Target: Peptide deformylase, possibly one domain of it.

Target sequence: MALRKILYYPDPKLKTIAHPVTEINEEIKTLIDDMFDTMYEAKGCGLAATQIGVPLQLVVIDFGEEKKRNPLVLINPVITEQSGEQIFEEGCLSLPGLYEKVKRANNIKLTALDEKNAPFEICAKEDYFCQCLQHEIDHLHGKLFIDRLSPLKRSRAKKKLIKAIAN

Starting binder sequence: MRFILSFEVPLRKGGKPRFVLLSAEDPEEARRKFEELVREEADLMTPEDIEEGYRAFEKALRNYEEFNR

The predicted pose of the binder on its target:
């Protein structure tokens, strides 16, 4: 188990389109462990493999507290149904110090594989978990939450991020 | 197929609400797991918290059932 380097905006690898995981072997199992360790160390609640420079459709999420962890692994996740609207403030480990309100669907169904290659589904509605799932899946398609902001807000967000890097 | 429900349970005697991910193969297993959670957290819940928790669970389960109708 090892920490991975989190990529920061404007690293072009954050725009990578991830490939499906075709085999859940020891390398993938090690990657999953490393992603959780990396996410926990950075005090995040979600991490996509593309955020550490791995172009695979793999997401880890944990909304639990330190004493009551609730880890979730999504391999090859696909949103199969979505509807409605909600607005939540989002942050991202790859966009440090930036928080913005983002509009997303408020009702989704997705399918994925777990780390044992077993399929499962999630139905999430009207909560931050619903927001987080869409956020993390966006990463697998090379999208950051700033890509969903109005042009004015996106420009201001980019300026904030550039200033943070310069310091 | 296994499914996951998400919802929050208030724990006003313990501070912050608990975010729950509940995995089950069918609605009966989901109900059993939810009732076990309520028993586990009972010391941190008011009667109103228990009622709110049940409403949140039932809403999540109903949403799952509506997607699969």
């Amino acid at each position: 188990m090892a920490l991975r380097k989190i990529l920061y905006y404007p690293d072009p690898k954050l725009k990578t389109i991830a490939h499906p995981v075709t085999e859940i072997n020891e390398e993938i199992k090690t990657l999953i462990d490393d992603m959780f360790d990396t996410m926990y160390e950075a005090k995040g609640c979600g991490l996509a493999a593309t955020q550490i420079g791995v172009p695979l459709q793999l997401v880890v999420i944990d909304f639990g507290e330190e004493k009551k962890r609730n880890p979730l692994v999504l391999i090859n996740p696909v949103i199969t149904e979505q509807s409605g609207e909600q607005i939540f403030e989002e942050g991202c480990l790859s966009l440090p110090g930036l928080y913005e309100k983002v509009k997303r669907a408020n009702n989704i169904k997705l399918t994925a594989l777990d780390e044992k290659n077993a399929p499962f589904e999630i139905c999430a509605k009207e909560d931050y978990f619903c927001q987080c799932l869409q956020h993390e899946i966006d990463h697998l398609h090379g999208k950051l939450f700033i890509d969903r902001l109005s042009p004015l807000k996106r420009s201001r967000a980019k300026k904030k991020l550039i200033k943070a890097i310069a310091n | 197929m296994r499914f996951i429900l998400s919802f929050e349970v208030p724990l006003r005697k313990g501070g912050k609400p608990r975010f729950v991910l509940l995995s089950a193969e069918d609605p009966e297993e989901a109900r059993r797991k939810f009732e076990e959670l309520v028993r586990e957290e009972a010391d941190l819940m008011t009667p109103e918290d228990i009622e709110e928790g049940y409403r949140a669970f039932e809403k999540a389960l109903r949403n799952y059932e509506e997607f699969n109708r």

No binding was measured for this document; every structure and every effect described here is a computed prediction.

## Round 1: L21P

L21P was predicted to diminish binding sharply, so the starting design remained the parent sequence. L21 sits in the binder's second strand, where its side chain lay against N70, L72 and F129 of the target. P21 kept only the contact with N70. Nearby, binder F19 picked up target Y128, while binder N63 lost its hydrogen bond to target N107. The likely cause is the loss of greasy contact with L72 and F129, which the smaller proline did not replace.

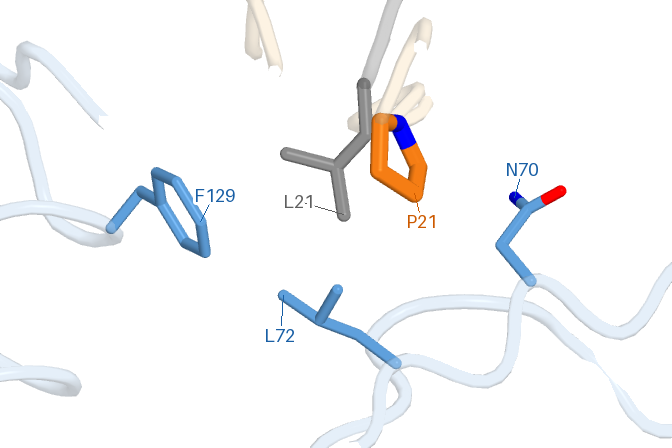
Close-up of L21P, with the old side chain in gray, the new one in orange and target residues N70, L72 and F129 in blue. Dashes in these pictures mark polar contacts in a single prediction; a bond that most other predictions lack is treated as absent in the text.

## Round 2: F3W, R18K and F67Y

Together, F3W, R18K and F67Y were predicted to weaken binding by a large margin, and none was kept. F67, on the binder's second helix, had nestled among target E81, N107, I108, K109 and C123; Y67 no longer reached N107 or I108. W3, in the first strand, gained contact with target E121, where F3 had made little. K18 kept a positive charge near target K68, as R18 had. Binder K16 gained a salt bridge with target E65, but N63 lost its hydrogen bond to N107. The added polar hydroxyl at position 67 may have suited this packed spot poorly, though the three changes cannot be separated.

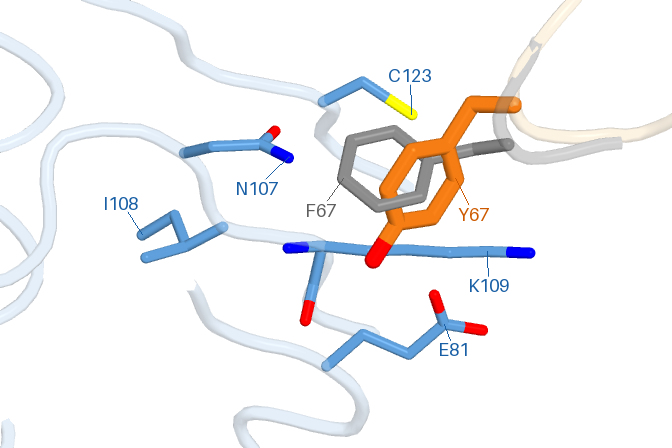
Close-up of F67Y, with target residues E81, N107, I108, K109 and C123.

## Round 3: S6M, K59N and N63L

The set S6M, K59N and N63L was predicted to diminish binding, and the parent sequence stood. S6, in the first strand, had hydrogen-bonded to target D127 and rested on F129. M6 gave up that bond for contact with F63, I122 and F129. On the second helix, N59 lost K59's salt bridge with target E126, and L63 exchanged N63's hydrogen bond to N107 for contact with C123, A124 and K125. All three substitutions gave up a polar or charged interaction, which probably outweighed the added greasy contact.

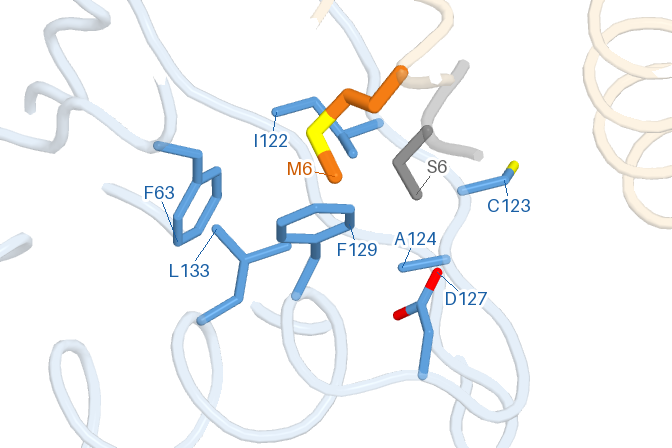
Close-up of S6M, with target residues F63, I122, C123, A124, D127, F129 and L133.

## Round 4: F19P, E40G and E41Q

With F19P, E40G and E41Q in place, predicted binding dropped steeply, and all three were set aside. F19, in the second strand, had lain against target F63 and F129; P19 touched only F63. On the first helix, E41 had formed a salt bridge with target K68, while Q41 made only slight contact with it. Neither E40 nor G40 had a lasting contact. Binder R18 gained a salt bridge with target E65, but K59 lost its own with E126. Losing aromatic contact at 19 and negative charge at 41 could both have contributed.

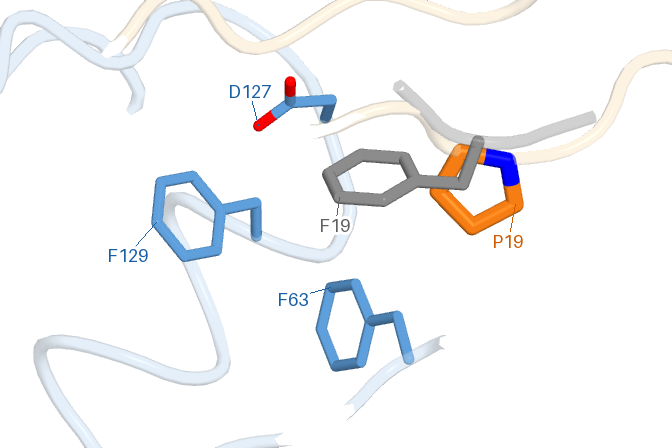
Close-up of F19P, with target residues F63, D127 and F129.

## Round 5: N68L

The single substitution N68L was predicted to diminish binding, leaving the parent sequence unchanged. N68 lies in the loop after the second helix and had hydrogen-bonded to target K109. L68 lost that bond and only grazed E121. The K59 salt bridge with E126 and the N63 hydrogen bond to N107 also disappeared. A greasy side chain cannot replace asparagine's polar interaction with a lysine, which is a plausible reason for the decline.

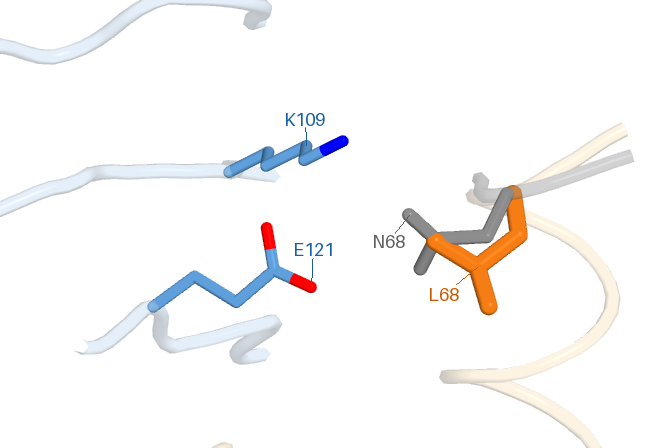
Close-up of N68L, with target residues K109 and E121.

## Round 6: F19I, N63H and F67M

F19I, N63H and F67M, made together, were predicted to boost binding, and all three were carried into a new parent sequence. I19 kept F19's contact with target F63 and exchanged F129 for Y128. H63 retained both the hydrogen bond to N107 and the contact with K125. M67 still lay against E81, K109 and C123, though it no longer touched N107 or I108. Flexible methionine and compact isoleucine may simply have fitted better than phenylalanine, but the contacts do not show which substitution helped.

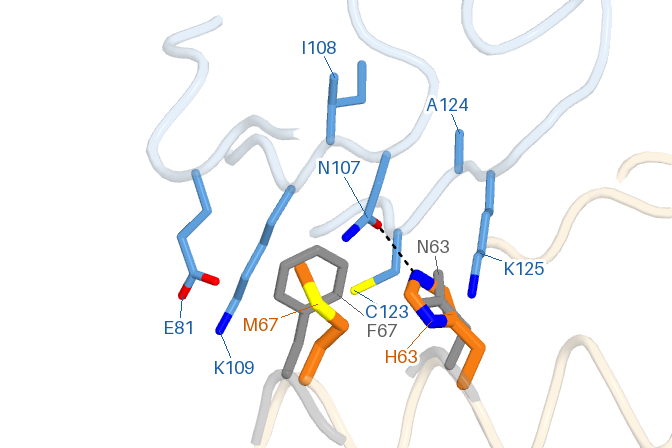
Close-up of F67M and N63H, with target residues E81, N107, I108, K109, C123, A124 and K125.

## Round 7: L21K

L21K was predicted to cut binding heavily, and L21 stayed. In the new parent sequence, the backbone of L21 hydrogen-bonded to target N70 while its side chain rested on F129. The model could not place K21 dependably, so no new contacts can be compared. A charged lysine is a poor replacement for a greasy side chain against phenylalanine, which may account for the loss.

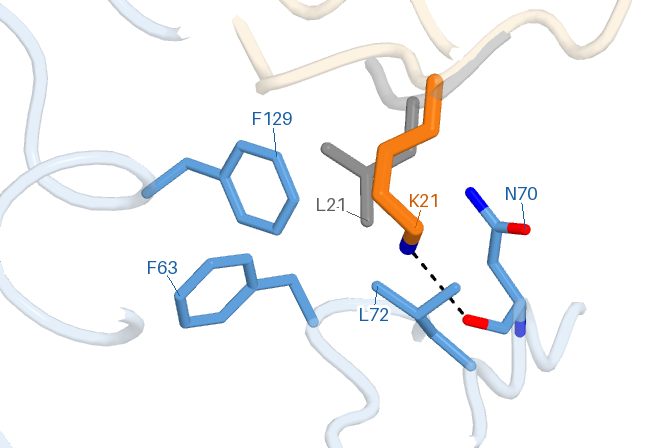
Close-up of L21K, with target residues F63, N70, L72 and F129.

## Round 8: R2L

For R2L, the prediction was a severe loss of binding, and R2 was retained. This residue lies in the loop at the start of the binder, against target F120, with a backbone-to-backbone hydrogen bond to E121. L2 kept both interactions, so the listed contacts do not explain the result. One possibility is the loss of arginine's positive charge close to acidic E121.

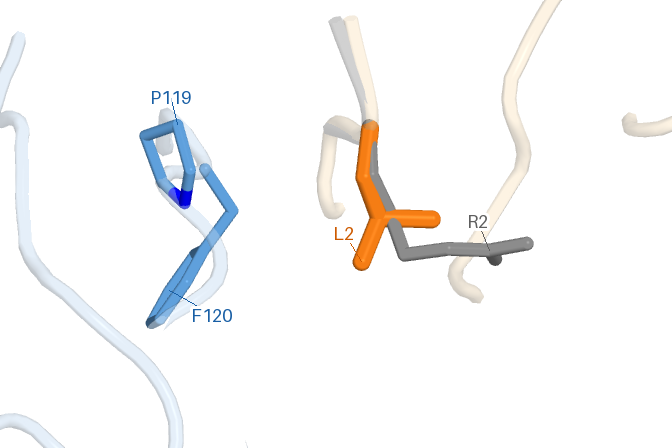
Close-up of R2L, with target residues P119 and F120.

## Round 9: Y64M

Y64M was predicted to leave binding about unchanged, and the parent sequence kept Y64. On the second helix, Y64 had hydrogen-bonded to target E121 and lain against E121 and C123. M64 lost the E121 interactions but kept contact with C123. Methionine is also large and fairly greasy, so the remaining contact with C123 may have been enough to offset the missing hydrogen bond.

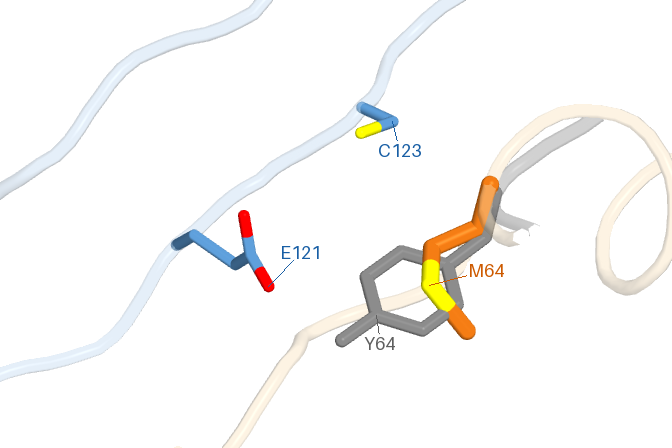
Close-up of Y64M, with target residues E121 and C123.

## Round 10: F3H, I4Y and H63Q

Combining F3H, I4Y and H63Q was predicted to reduce binding greatly, so none entered the parent sequence. I4, in the first strand, had sat among target L72, F120 and I122 and formed a backbone-to-backbone hydrogen bond with E121. F3 made only slight contact with E121, and H63 interacted with N107 and K125. None of the three new side chains could be placed reliably. Tyrosine is bulkier and more polar than isoleucine, a possible problem in I4's greasy surroundings, but the substitutions were not tested apart.

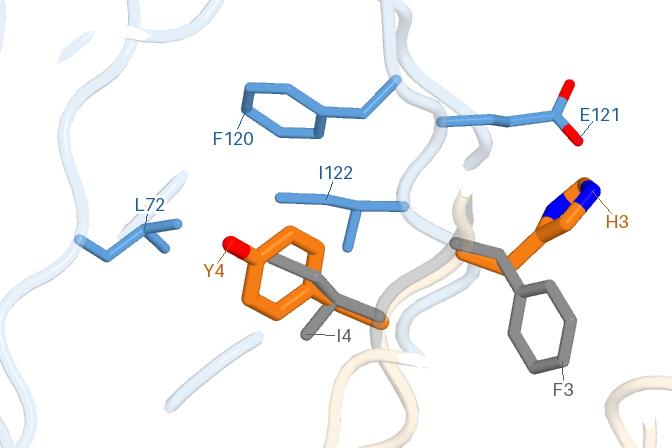
Close-up of I4Y and F3H, with target residues L72, F120, E121 and I122.

## Round 11: R2Y, F7W and E8L

R2Y, F7W and E8L were jointly predicted to diminish binding, and the parent sequence was left as it was. Y2 gained a hydrogen bond to target D114 and broader contact with D114, P119 and F120. L8 newly touched D127 and Y128, whereas W7 lost F7's slight contact with D127. Elsewhere, S6 lost its hydrogen bond to D127, I4 lost L72, and L21 lost its backbone hydrogen bond to N70. The new contacts did not bring a gain; losing arginine's positive charge near acidic D114 and E121 may be part of the reason.

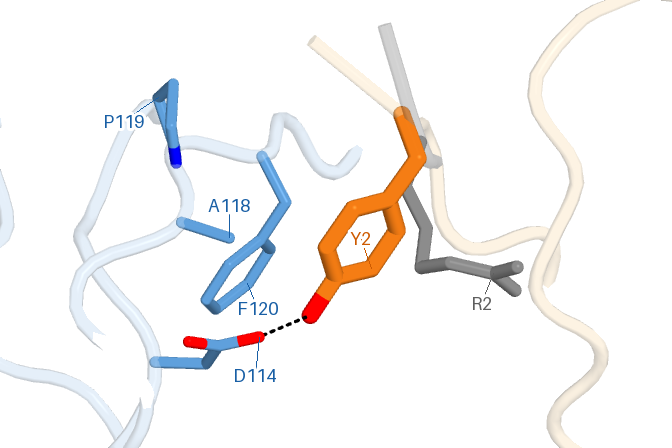
Close-up of R2Y, with target residues D114, A118, P119 and F120.

## Round 12: R2N, I4F and Y64N

The combination of R2N, I4F and Y64N was predicted to weaken binding drastically, and R2, I4 and Y64 all remained. In the parent sequence, R2 lay on target F120, I4 on L72, F120 and I122, and Y64 on E121 and C123. The model gave no dependable position for any replacement. N2 removed a positive charge and N64 removed an aromatic ring, either of which may have hurt, but the round cannot divide the blame among the three.

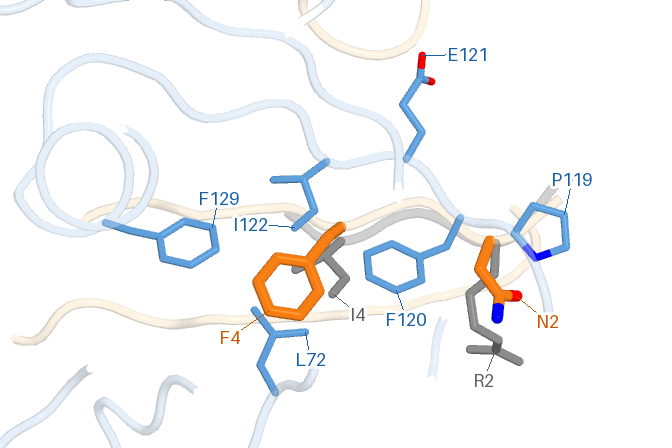
Close-up of I4F and R2N, with target residues L72, P119, F120, E121, I122 and F129.

## Round 13: L5I, D26S and D43S

L5I, D26S and D43S were together predicted to boost binding, and all three joined the parent sequence. I5, in the first strand, made slight contact with target C123, which L5 had not. Positions 26, in a loop, and 43, on the first helix, had no lasting target contact before or after. Neighboring I4 gained a backbone-to-backbone hydrogen bond with C123, while L21 lost its backbone bond to N70. The contacts explain little of the gain, and no single substitution can be credited.

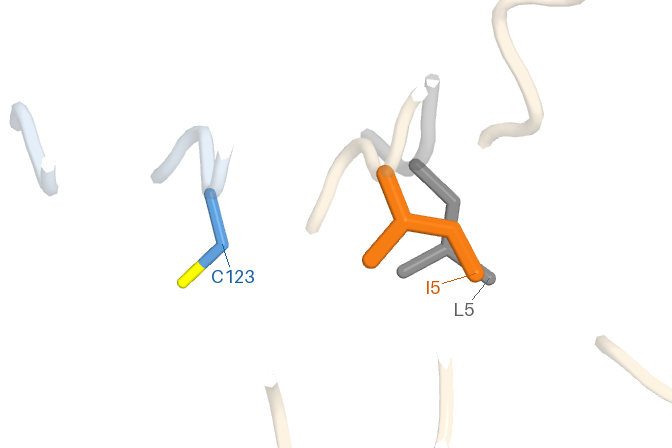
Close-up of L5I, with target residue C123.

## Round 14: F3M, I5V and E41A

Making F3M, I5V and E41A together was predicted to diminish binding, and the parent sequence was unchanged. M3 made the same slight contact with target E121 as F3, and V5 the same slight contact with C123 as I5. The clear difference was on the first helix: E41 had formed a salt bridge with target K68, and A41 had no steady contact. Losing that negative charge opposite a lysine is the likeliest reason, though the other substitutions could have contributed.

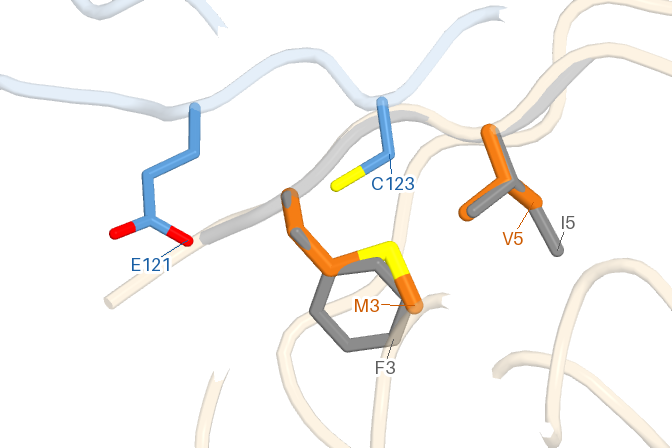
Close-up of F3M and I5V, with target residues E121 and C123.

## Round 15: L21F, Y64V and M67L

With L21F, Y64V and M67L, binding was predicted to fall by a wide margin, and none was adopted. F21 extended L21's contact with target F129 to F63 and N70. V64 lost Y64's interactions with E121 and kept only C123, while L67 lost M67's contact with E81. Binder N68 gained a hydrogen bond to E121. Added contact at position 21 did not rescue the set; the smaller side chain at 64 may have covered too little of the target.

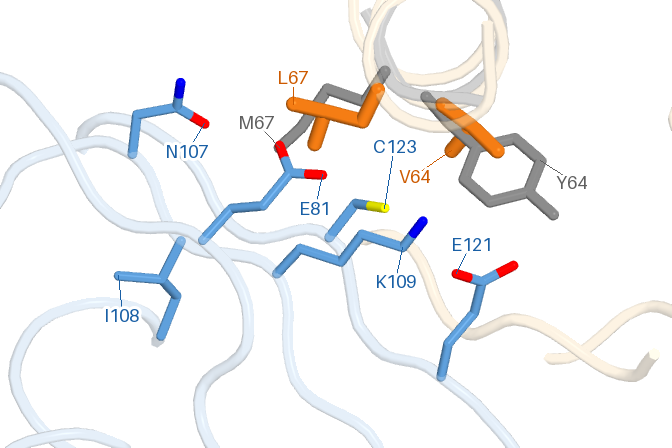
Close-up of M67L and Y64V, with target residues E81, N107, I108, K109, E121 and C123.

## Round 16: L21P

In the current parent sequence, L21P was predicted to boost binding, and P21 was carried forward. L21 had rested only on target F129. P21 touched both F63 and F129, its backbone hydrogen-bonded to N70, and binder I4 also gained F129. The same substitution in Round 1 had lost F129. Proline can evidently be modelled with good greasy contact here, but only in some surroundings; which of the intervening substitutions made the difference was not isolated.

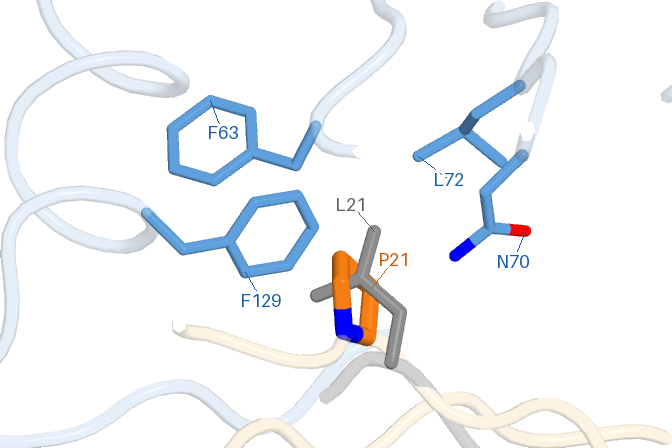
Close-up of L21P, with target residues F63, N70, L72 and F129.

## Round 17: I5L, I19F and M67L

I5L, I19F and M67L were collectively predicted to diminish binding severely, and the parent sequence stood. F19 kept target F63 but exchanged I19's contacts with D127 and Y128 for F129. L67 kept only C123, losing E81 and K109, and L5 lost I5's slight contact with C123. P21 also lost F63 and its backbone hydrogen bond to N70. The bulkier ring at position 19 may have disturbed neighboring P21, but the combination leaves that uncertain.

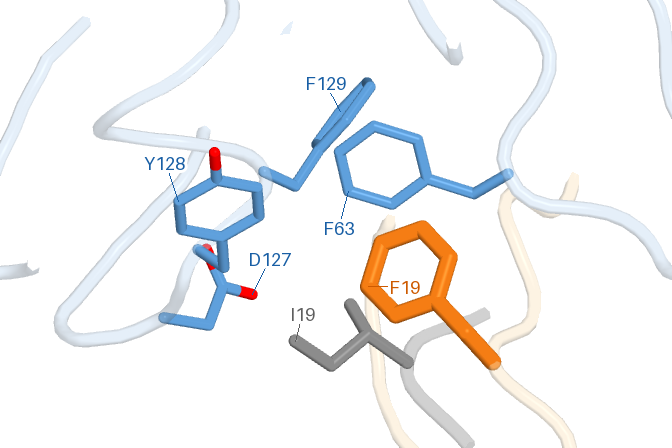
Close-up of I19F, with target residues F63, D127, Y128 and F129.

## Round 18: H63N

H63N was predicted to make almost no difference to binding, and H63 stayed in the parent sequence. Both side chains hydrogen-bonded to target N107 and lay against K125. With N63, binder K59 regained its salt bridge with E126 and M67 touched N107, but these additions brought no clear benefit. Both residues are polar, which probably explains why they were interchangeable here.

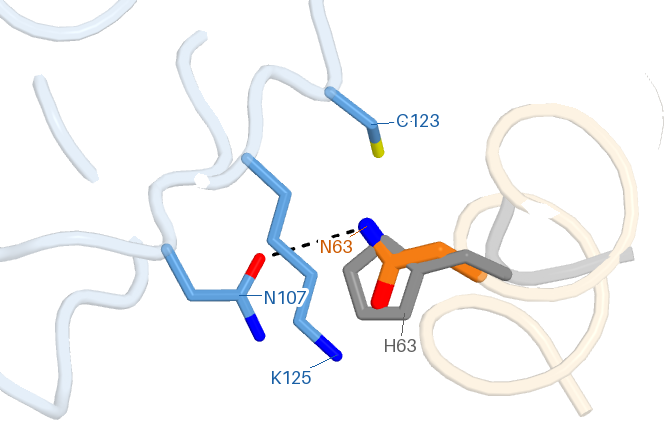
Close-up of H63N, with target residues N107, C123 and K125.

## Round 19: S6H

S6H was predicted to diminish binding greatly, and S6 was kept. S6 had hydrogen-bonded to target D127 and rested on F129. H6 could not be placed with any assurance, so its contacts offer no explanation. Its much larger side chain may not fit where small serine did.

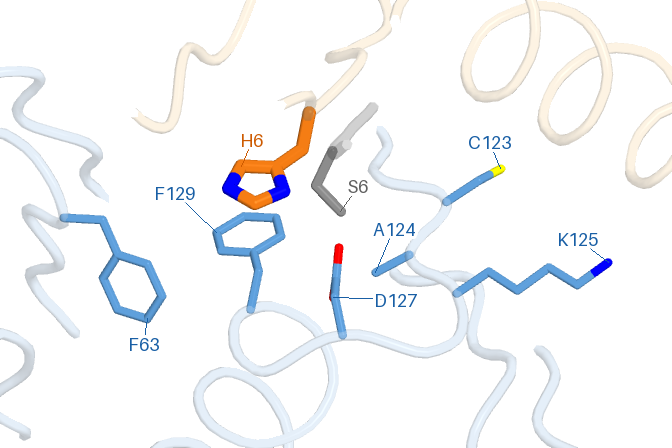
Close-up of S6H, with target residues F63, C123, A124, K125, D127 and F129.

## The final design

The best design was the parent sequence from Round 16, carrying L5I, F19I, L21P, D26S, D43S, N63H and F67M. It was predicted to bind far better than the starting design.

Final binder sequence: MRFIISFEVPLRKGGKPRIVPLSAESPEEARRKFEELVREEASLMTPEDIEEGYRAFEKALRHYEEMNR

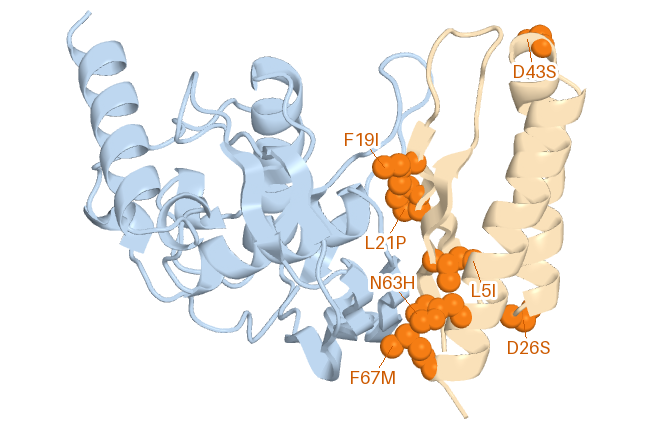
The whole final complex, with the target in pale blue, the binder in pale orange and the side chains that differ from the start shown as orange spheres.

## What this target wants from a binder

The predictions favor a first strand with arginine at 2, isoleucine at 4 and serine at 6. R2 brings positive charge near target D114 and E121, and R2L alone was costly. I4 fills a greasy area formed by L72, F120, I122 and F129; its aromatic replacements appeared only in losing combinations. S6 pairs a small size with a hydrogen bond to D127, and histidine there was predicted to be costly on its own.

In the second strand, positions 19 and 21 face F63 and the neighboring aromatic residues. Compact, greasy side chains are favored, and lysine at 21 is best avoided. Proline at 21 depends on its surroundings.

On the first helix, a negative charge near K68 appears useful: E41 supplied it earlier, and E40 does so in the final model. On the second, position 63 wants a polar side chain that reaches N107, with histidine and asparagine about equal. Position 64 accepts tyrosine or methionine, while smaller replacements appeared only in losing sets. Methionine at 67 is favored, though never tested alone, and N68 is worth keeping for its hydrogen bond to K109.

Above all, the predictions caution against judging a substitution by added contact alone, or assuming that its effect will carry over to another parent sequence.